Side-chain swaps in a minibinder against MOTHER of FT and TFL1-like

The target is protein MOTHER of FT and TFL1-like isoform X1, from Diospyros lotus, and the binder is a helical protein of 77 residues. All structures and binding effects here are calculated, and only experiments could confirm them.

Target sequence: MEERFSDSGTIRAEDSTMVTPSVTMEVFFGTECVTNGSNIKPSIAVNPPGITISGQHSELFTLVMTDPDAPNPSEPSMREWVHWIVTDIPGGKDLTQGNEVVSYGPLCPAIGIHRVVALLFKQQRPLGLLEGVPCRAYFSTRAFASAYNLGDPVAIVFFNTQKESGKRKRSDK

Starting design: GLSPDEIETGRLMTYGFFLLQAKGPLLKDEDEAFDEMMKMYEELEGKPSEEVRKMARKKFKKLYKKWKKKQAKKAAQ

Structure prediction before any mutation:
Amino acid sequence: MEERFSDSGTIRAEDSTMVTPSVTMEVFFGTECVTNGSNIKPSIAVNPPGITISGQHSELFTLVMTDPDAPNPSEPSMREWVHWIVTDIPGGKDLTQGNEVVSYGPLCPAIGIHRVVALLFKQQRPLGLLEGVPCRAYFSTRAFASAYNLGDPVAIVFFNTQKESGKRKRSDK
Amino acid sequence: GLSPDEIETGRLMTYGFFLLQAKGPLLKDEDEAFDEMMKMYEELEGKPSEEVRKMARKKFKKLYKKWKKKQAKKAAQ
Repeated sequence: MEERFSDSGTIRAEDSTMVTPSVTMEVFFGTECVTNGSNIKPSIAVNPPGITISGQHSELFTLVMTDPDAPNPSEPSMREWVHWIVTDIPGGKDLTQGNEVVSYGPLCPAIGIHRVVALLFKQQRPLGLLEGVPCRAYFSTRAFASAYNLGDPVAIVFFNTQKESGKRKRSDK
Repeated sequence: GLSPDEIETGRLMTYGFFLLQAKGPLLKDEDEAFDEMMKMYEELEGKPSEEVRKMARKKFKKLYKKWKKKQAKKAAQ
């Protein structure tokens, strides 16, 4: 039995140097381009990010975005919290061309620093209309990928997010 | 909160949900579907406890019946 995904949620240099992705994925919140490990404030992620995907127009892709640290990275009892699933995305297009299976859920980290991981899979066939999950908690990307023979991700983007301090001057009076 | 067993059982039902959507029509009955779900889970996540297996059996029965009703409605359309 062989692991198909990064379980650690940490992308290390030695892991990434062994894989040359044939597909690039770029993630934007407004004008901010996400780089791996960057910090994204929930307030700039109220709406879905823009995502562009390279690849051939005849190829189809699936995006899965999850938070493995929900609700609390010290006790992630809702792991994985699924934020977004879009299937049947043509290569060389943006996500608006795909089928939204799980609608975008904005970031709402209550405690601690959460990783949010966007995984892109190359499909072997069109998936068609799928039912969304009954609950965003307890999602398993491995189960989803295994059920539809998606293989390993062809692109990974991750970022960190945490509750914004909402830094108002507290009355110390 | 949910106990660790309840959380794991919830994850197992996610496996069942996707298995039925993707492969349900190819499976003979509830018992085969349950066995296939457990096999998929064990290969990817490891073997659950007997208590979790027992909880999963009860919940999967409901999930499978709901899925079968949906399939019957779909065929009637």

The binder lays its first helix across a target loop, Leu130 to Ser140, and the helix that follows, Arg142 to Tyr148. Binder Phe17 and Phe18 lie in the middle, on largely nonpolar surface. To one side, binder Arg11, Thr14 and Tyr15 hydrogen-bond to the target; to the other, Gln21 does likewise and Ala22 rests on the target helix. From the binder's second helix, Leu44 meets target Arg142, and from its third, Lys70 forms a salt bridge with target Glu131.

Each mutant makes one swap in the working design, the best so far, and is compared with it.

Mutant 1. E43R leaves predicted binding essentially unchanged. Glu43, in the binder's second helix, has no lasting contact with the target, whereas the longer arginine hydrogen-bonds to target Ser146. A bond at the exposed rim may be worth little, since water serves both partners about as well. The starting design stays.

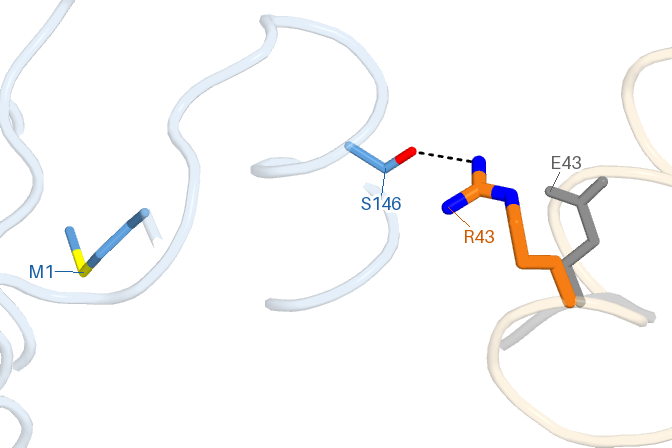
E43R near target Met1 and Ser146, with the old side chain in gray, the new one in orange and target residues in blue. The close-ups each come from a single predicted structure, whose polar contacts are dashed; a bond that most other predictions lack is treated as absent in the text.

Mutant 2. With E45A, predicted affinity rises. Glu45, also in the second helix, only grazes target Ser140 and Arg142. Alanine makes no steady contact, and binder Ile7 loses its contact with target Tyr138, so new packing cannot explain the gain. Possibly a long, charged side chain costs more to accommodate here than it returns. This mutant becomes the working design.

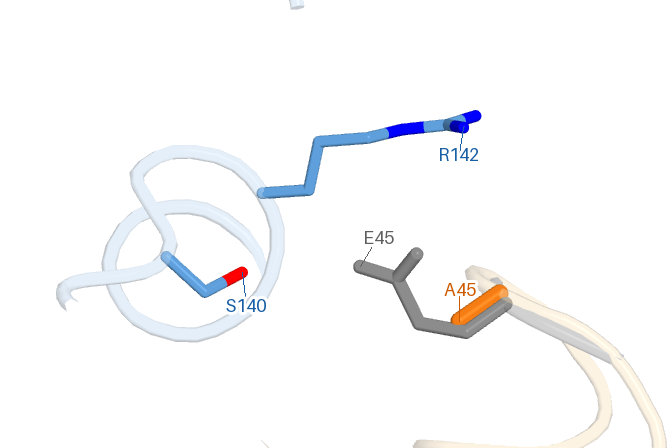
E45A with target Ser140 and Arg142.

Mutant 3. L2M ranks about level with the working design. In the loop at the start of the binder, Leu2 now only brushes target Tyr138. Methionine settles against that ring, and binder Ile7 regains its contact there too. The extra packing at this edge brings no evident benefit, and Leu2 stays.

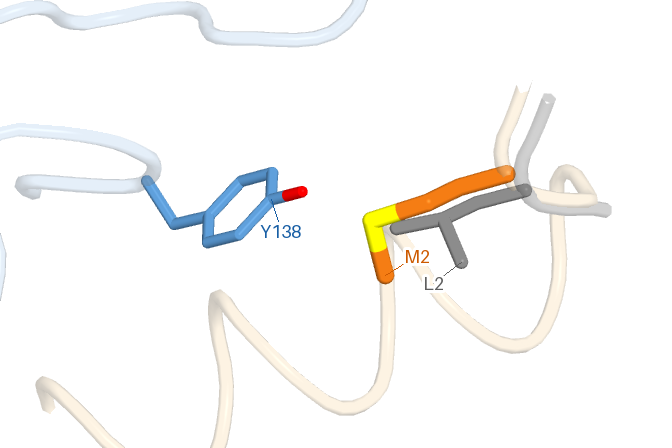
L2M beside target Tyr138.

Mutant 4. A22L makes the binder much less likely to bind, by the model. Ala22, in the first helix, sits against target Ala147 and Tyr148; with leucine, the complex cannot be placed reliably. The likely reason is crowding: where two helices approach closely, a methyl group fits but a larger side chain can push them apart. Alanine is retained.

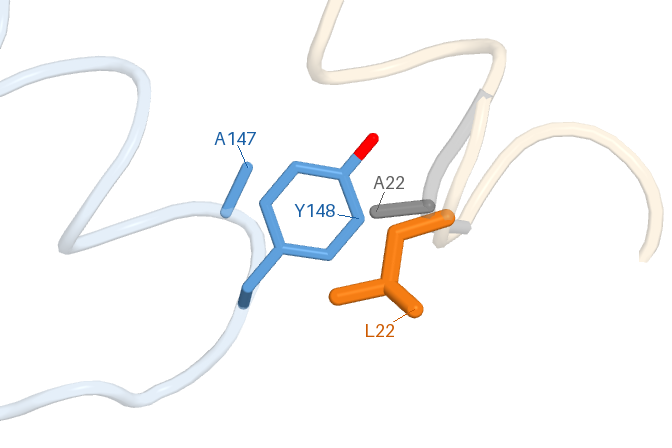
A22L with target Ala147 and Tyr148.

Mutant 5. After K23S, predicted affinity hardly moves. Lys23, near the end of the binder's first helix, leans on target Ala147 in the working design, and the short serine has no steady contact. Neither that touch nor the positive charge seems to contribute much. The swap is not carried forward.

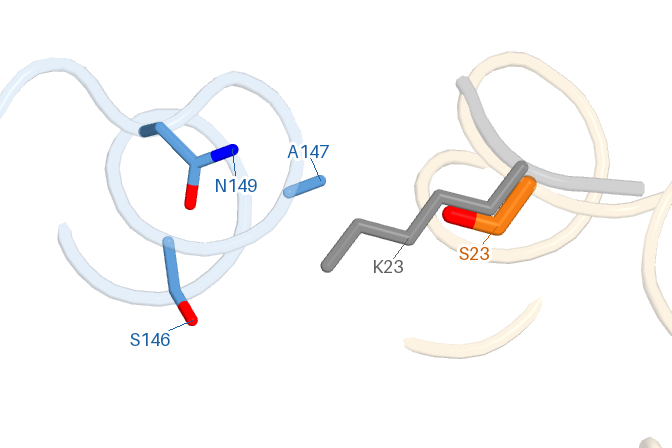
K23S near target Ser146, Ala147 and Asn149.

Mutant 6. F17R reduces predicted binding. The ring of binder Phe17 lies along the target loop, covering Glu131, Gly132, Val133 and Pro134. Arginine keeps only Pro134 and forms no salt bridge with Glu131. A broad nonpolar face appears to suit this stretch better than a flexible, charged chain, so Phe17 remains.

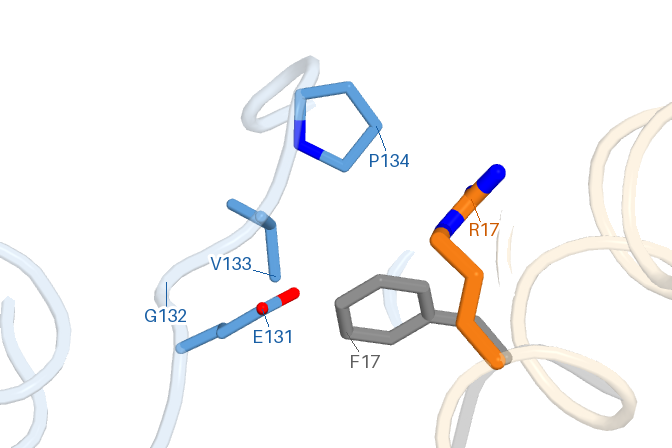
F17R against target Glu131, Gly132, Val133 and Pro134.

Mutant 7. Predicted affinity falls steeply with F18G. Binder Phe18 occupies the hydrophobic patch formed by target Val133, Phe139, Ala143 and Phe144, and the glycine mutant yields no dependable bound structure. Removing the side chain presumably leaves the center of the interface empty, and glycine may also loosen the helix. The swap is dropped.

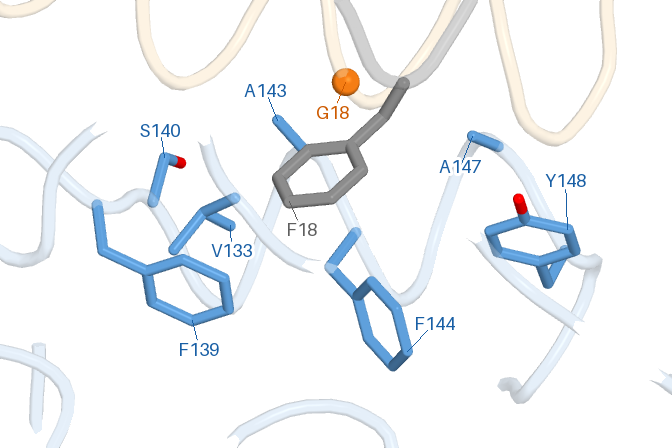
F18G laid onto the earlier design's pose, with target Val133, Phe139, Ser140, Ala143, Phe144, Ala147 and Tyr148.

Mutant 8. K23V ranks far worse. Valine gives up the contact of binder Lys23 with target Ala147, while binder Ile7 returns to target Tyr138. Serine lost the same contact harmlessly, so the contacts do not explain the drop. Valine branches right beside the backbone, which may distort this end of the helix. Lys23 stays.

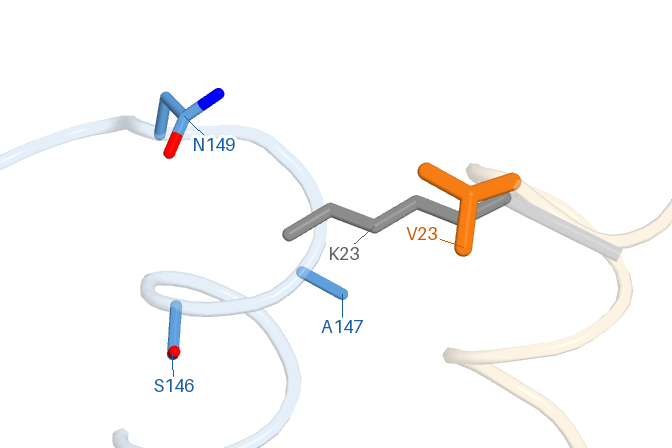
K23V near target Ser146, Ala147 and Asn149.

Mutant 9. Q21K sharply reduces predicted binding. Binder Gln21 nestles against target Leu130 and Glu131, hydrogen-bonding to the Glu131 backbone and to Tyr148. Lysine gains a salt bridge with Glu131 but loses those hydrogen bonds and the Leu130 contact. A neutral amide, which can both donate and accept hydrogen bonds, seems a better match than a positive charge. Glutamine is kept.

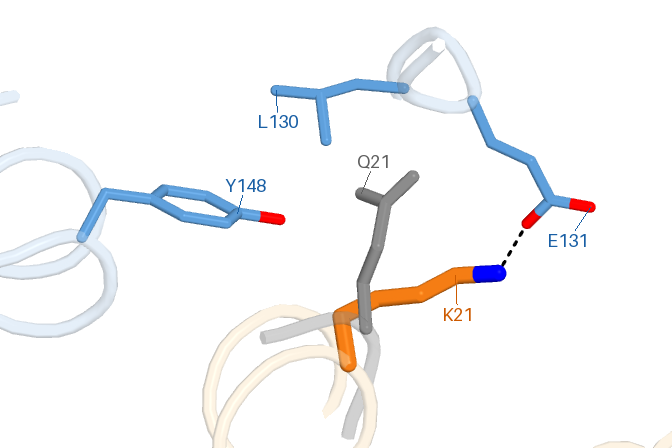
Q21K with target Leu130, Glu131 and Tyr148.

Mutant 10. The model finds R11S far less likely to bind. From the first helix, binder Arg11 stretches across target Tyr138 and hydrogen-bonds to the backbone of target Arg79. Serine loses the bond and scarcely reaches the tyrosine. It is probably too short for either job, and the return of binder Ile7 to Tyr138 does not compensate. Arg11 remains.

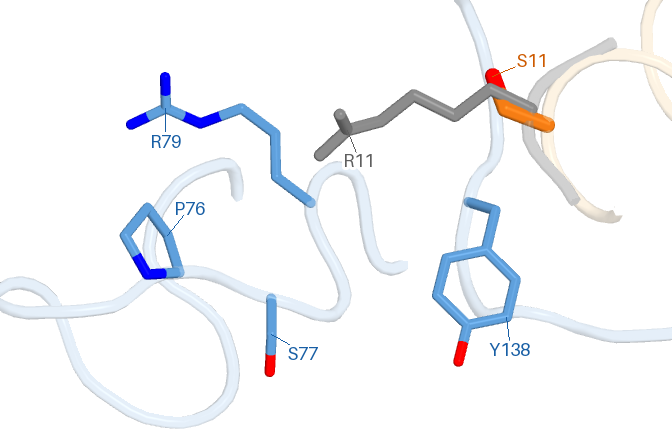
R11S with target Pro76, Ser77, Arg79 and Tyr138.

Mutant 11. F17L lowers predicted affinity. Of the target loop that binder Phe17 covers, from Glu131 to Pro134, leucine touches only Val133. Leucine and arginine both shrink this footprint, which suggests that being hydrophobic is not enough and that the flat, wide ring matters. The working design keeps phenylalanine.

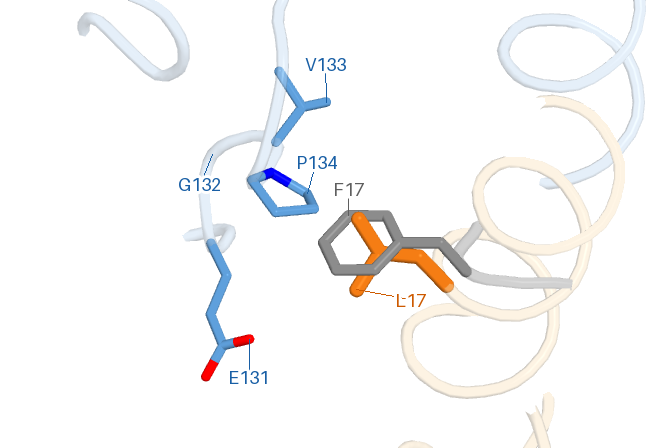
F17L against target Glu131, Gly132, Val133 and Pro134.

Mutant 12. T14M improves predicted binding. Binder Thr14 hydrogen-bonds to the backbone of target Tyr138 and touches Phe139. Methionine forfeits the bond but spreads over target Val133, Pro134, Tyr138 and Phe139, and binder Ile7 again meets Tyr138. Filling this nonpolar hollow with a long, adaptable side chain apparently outweighs the lost polar contact. Met14 joins Ala45 in the working design.

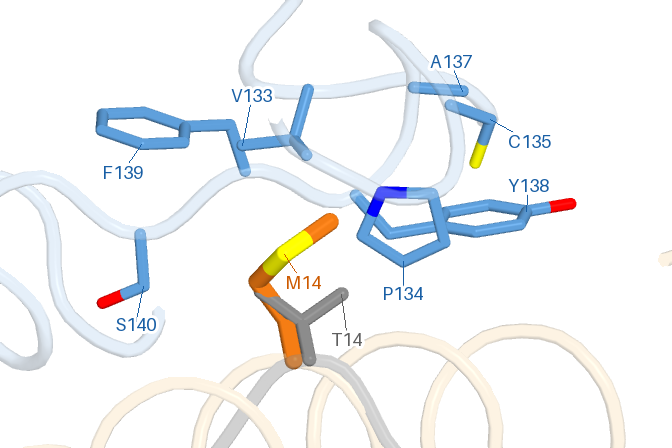
T14M among target Val133, Pro134, Tyr138, Phe139 and their neighbors.

Mutant 13. With A45K, the design ranks much worse. Binder Ala45 stays clear of the target, while lysine just grazes target Asp7, and neighboring binder Leu44 loses its backbone hydrogen bond to target Arg142. Alanine has now outranked both glutamate and lysine, so a long side chain of either charge may disturb how this corner seats. Ala45 is retained.

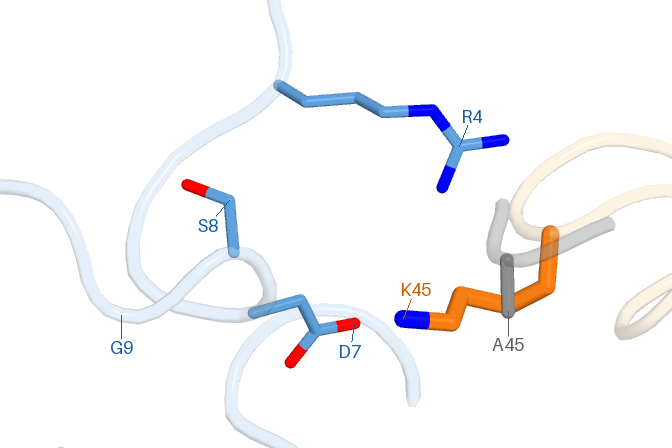
A45K near target Arg4, Asp7, Ser8 and Gly9.

Mutant 14. Predicted affinity falls with R11M. In this working design, binder Arg11 hydrogen-bonds to the backbone of target Pro76 and Arg79 and lies on Tyr138. Methionine preserves the packing but cannot make those bonds, and a new contact between binder Met14 and target Cys135 does not make up the difference. The penalty is milder than with serine, suggesting that length itself helps. Arginine stays.

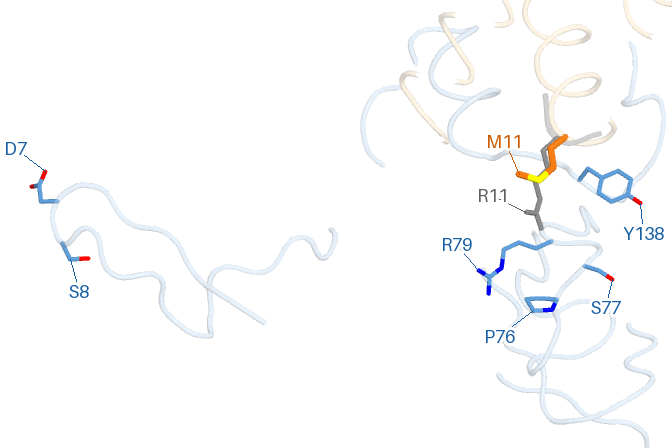
R11M with target Pro76, Ser77, Arg79, Tyr138 and nearby Asp7 and Ser8.

Mutant 15. Y41L greatly reduces predicted binding. Neither tyrosine nor leucine at this position in the binder's second helix has a steady target contact. Elsewhere, binder Tyr15 loses its hydrogen bond to target Ser140, and binder Leu44 gains contact with target Ala143. The effect looks indirect: Tyr41 may brace the binder so that its interface residues line up. The swap is discarded.

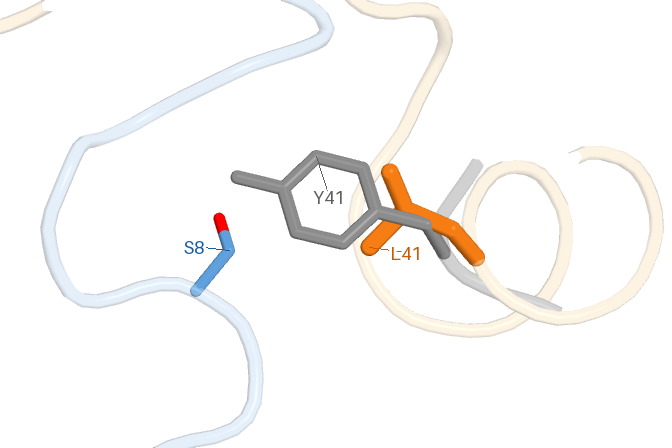
Y41L near target Ser8.

Mutant 16. F18I raises predicted affinity substantially. Binder Phe18 touches target Val133, Phe139, Ala143 and Phe144, whereas isoleucine keeps only Ala143 and Phe144. Binder Leu44 gains Ala143, but binder Ile7 leaves target Tyr138 and binder Gln21 loses its bond to target Tyr148. The contacts alone do not account for the gain. Perhaps, with Met14 covering Val133 and Phe139, a compact side chain seats better while still supplying the bulk that glycine lacks. Ile18 enters the working design.

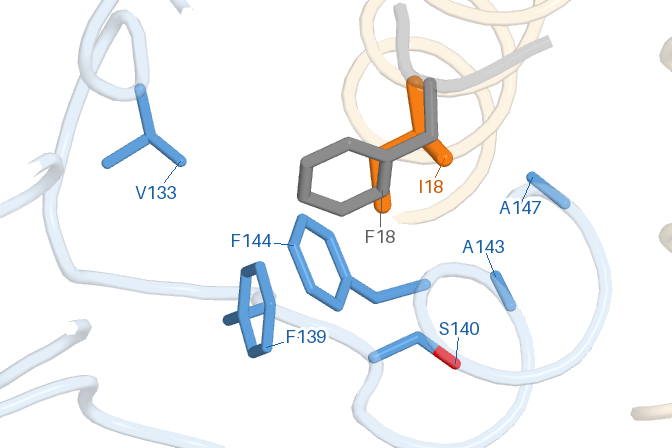
F18I among target Val133, Phe139, Ser140, Ala143, Phe144 and Ala147.

Mutant 17. R11M, now tried alongside Ile18, leaves predicted binding about the same. Methionine again keeps binder Arg11's packing on target Tyr138 and loses the bond to the target Arg79 backbone, while binder Ile7 regains Tyr138. Arginine has no bond to target Pro76 in this background, so it may have less to lose. A swap's effect can depend on the rest of the design. Arg11 is kept.

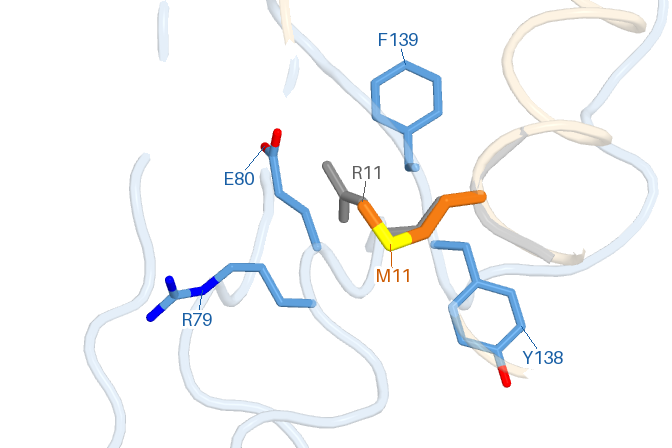
R11M with target Arg79, Glu80, Tyr138 and Phe139.

The best design overall is mutant 16, which carries E45A, T14M and F18I. It ranks far better than the starting design, and its interface is predicted with confidence.

Final design: GLSPDEIETGRLMMYGFILLQAKGPLLKDEDEAFDEMMKMYEELAGKPSEEVRKMARKKFKKLYKKWKKKQAKKAAQ

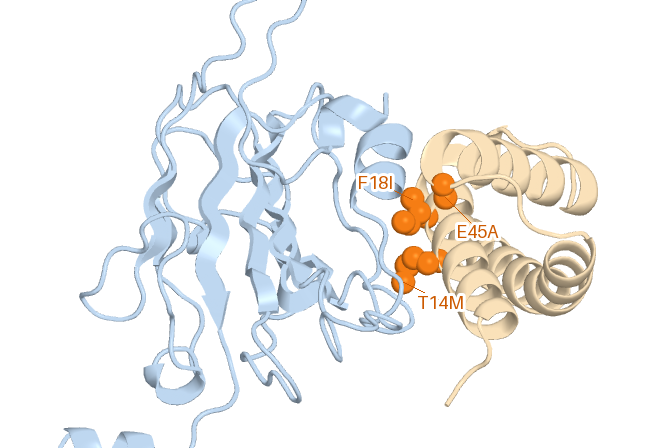
The whole final complex, with the target in pale blue, the binder in pale orange and the side chains that differ from the start as orange spheres.

For this target, the predictions favor a well-fitted hydrophobic center on the binder's first helix. That means a long, flexible methionine at 14 for the hollow between target Val133 and Phe139, an aromatic ring at 17 along the Gly132 to Pro134 loop, and a compact isoleucine at 18 against Ala143 and Phe144. Binder position 22 does best with a small alanine where it meets the target helix.

Around that center, they favor glutamine at binder position 21 and a long side chain at 11 to lie on target Tyr138, with arginine the safer choice. In the supporting second helix, they favor tyrosine at 41 and alanine at 45. The bonds from binder Tyr15, Leu44 and Lys70 to target Ser140, Arg142 and Glu131 persist in the final model, though those positions were never varied.

The choices to avoid, by the model, are serine at binder position 11, arginine or leucine at 17, glycine at 18, lysine at 21, leucine at 22 or 41, valine at 23, and a long charged side chain at 45. Extra rim contacts from positions 2 and 43 offer little predicted gain; the fit of the central side chains appears to matter more.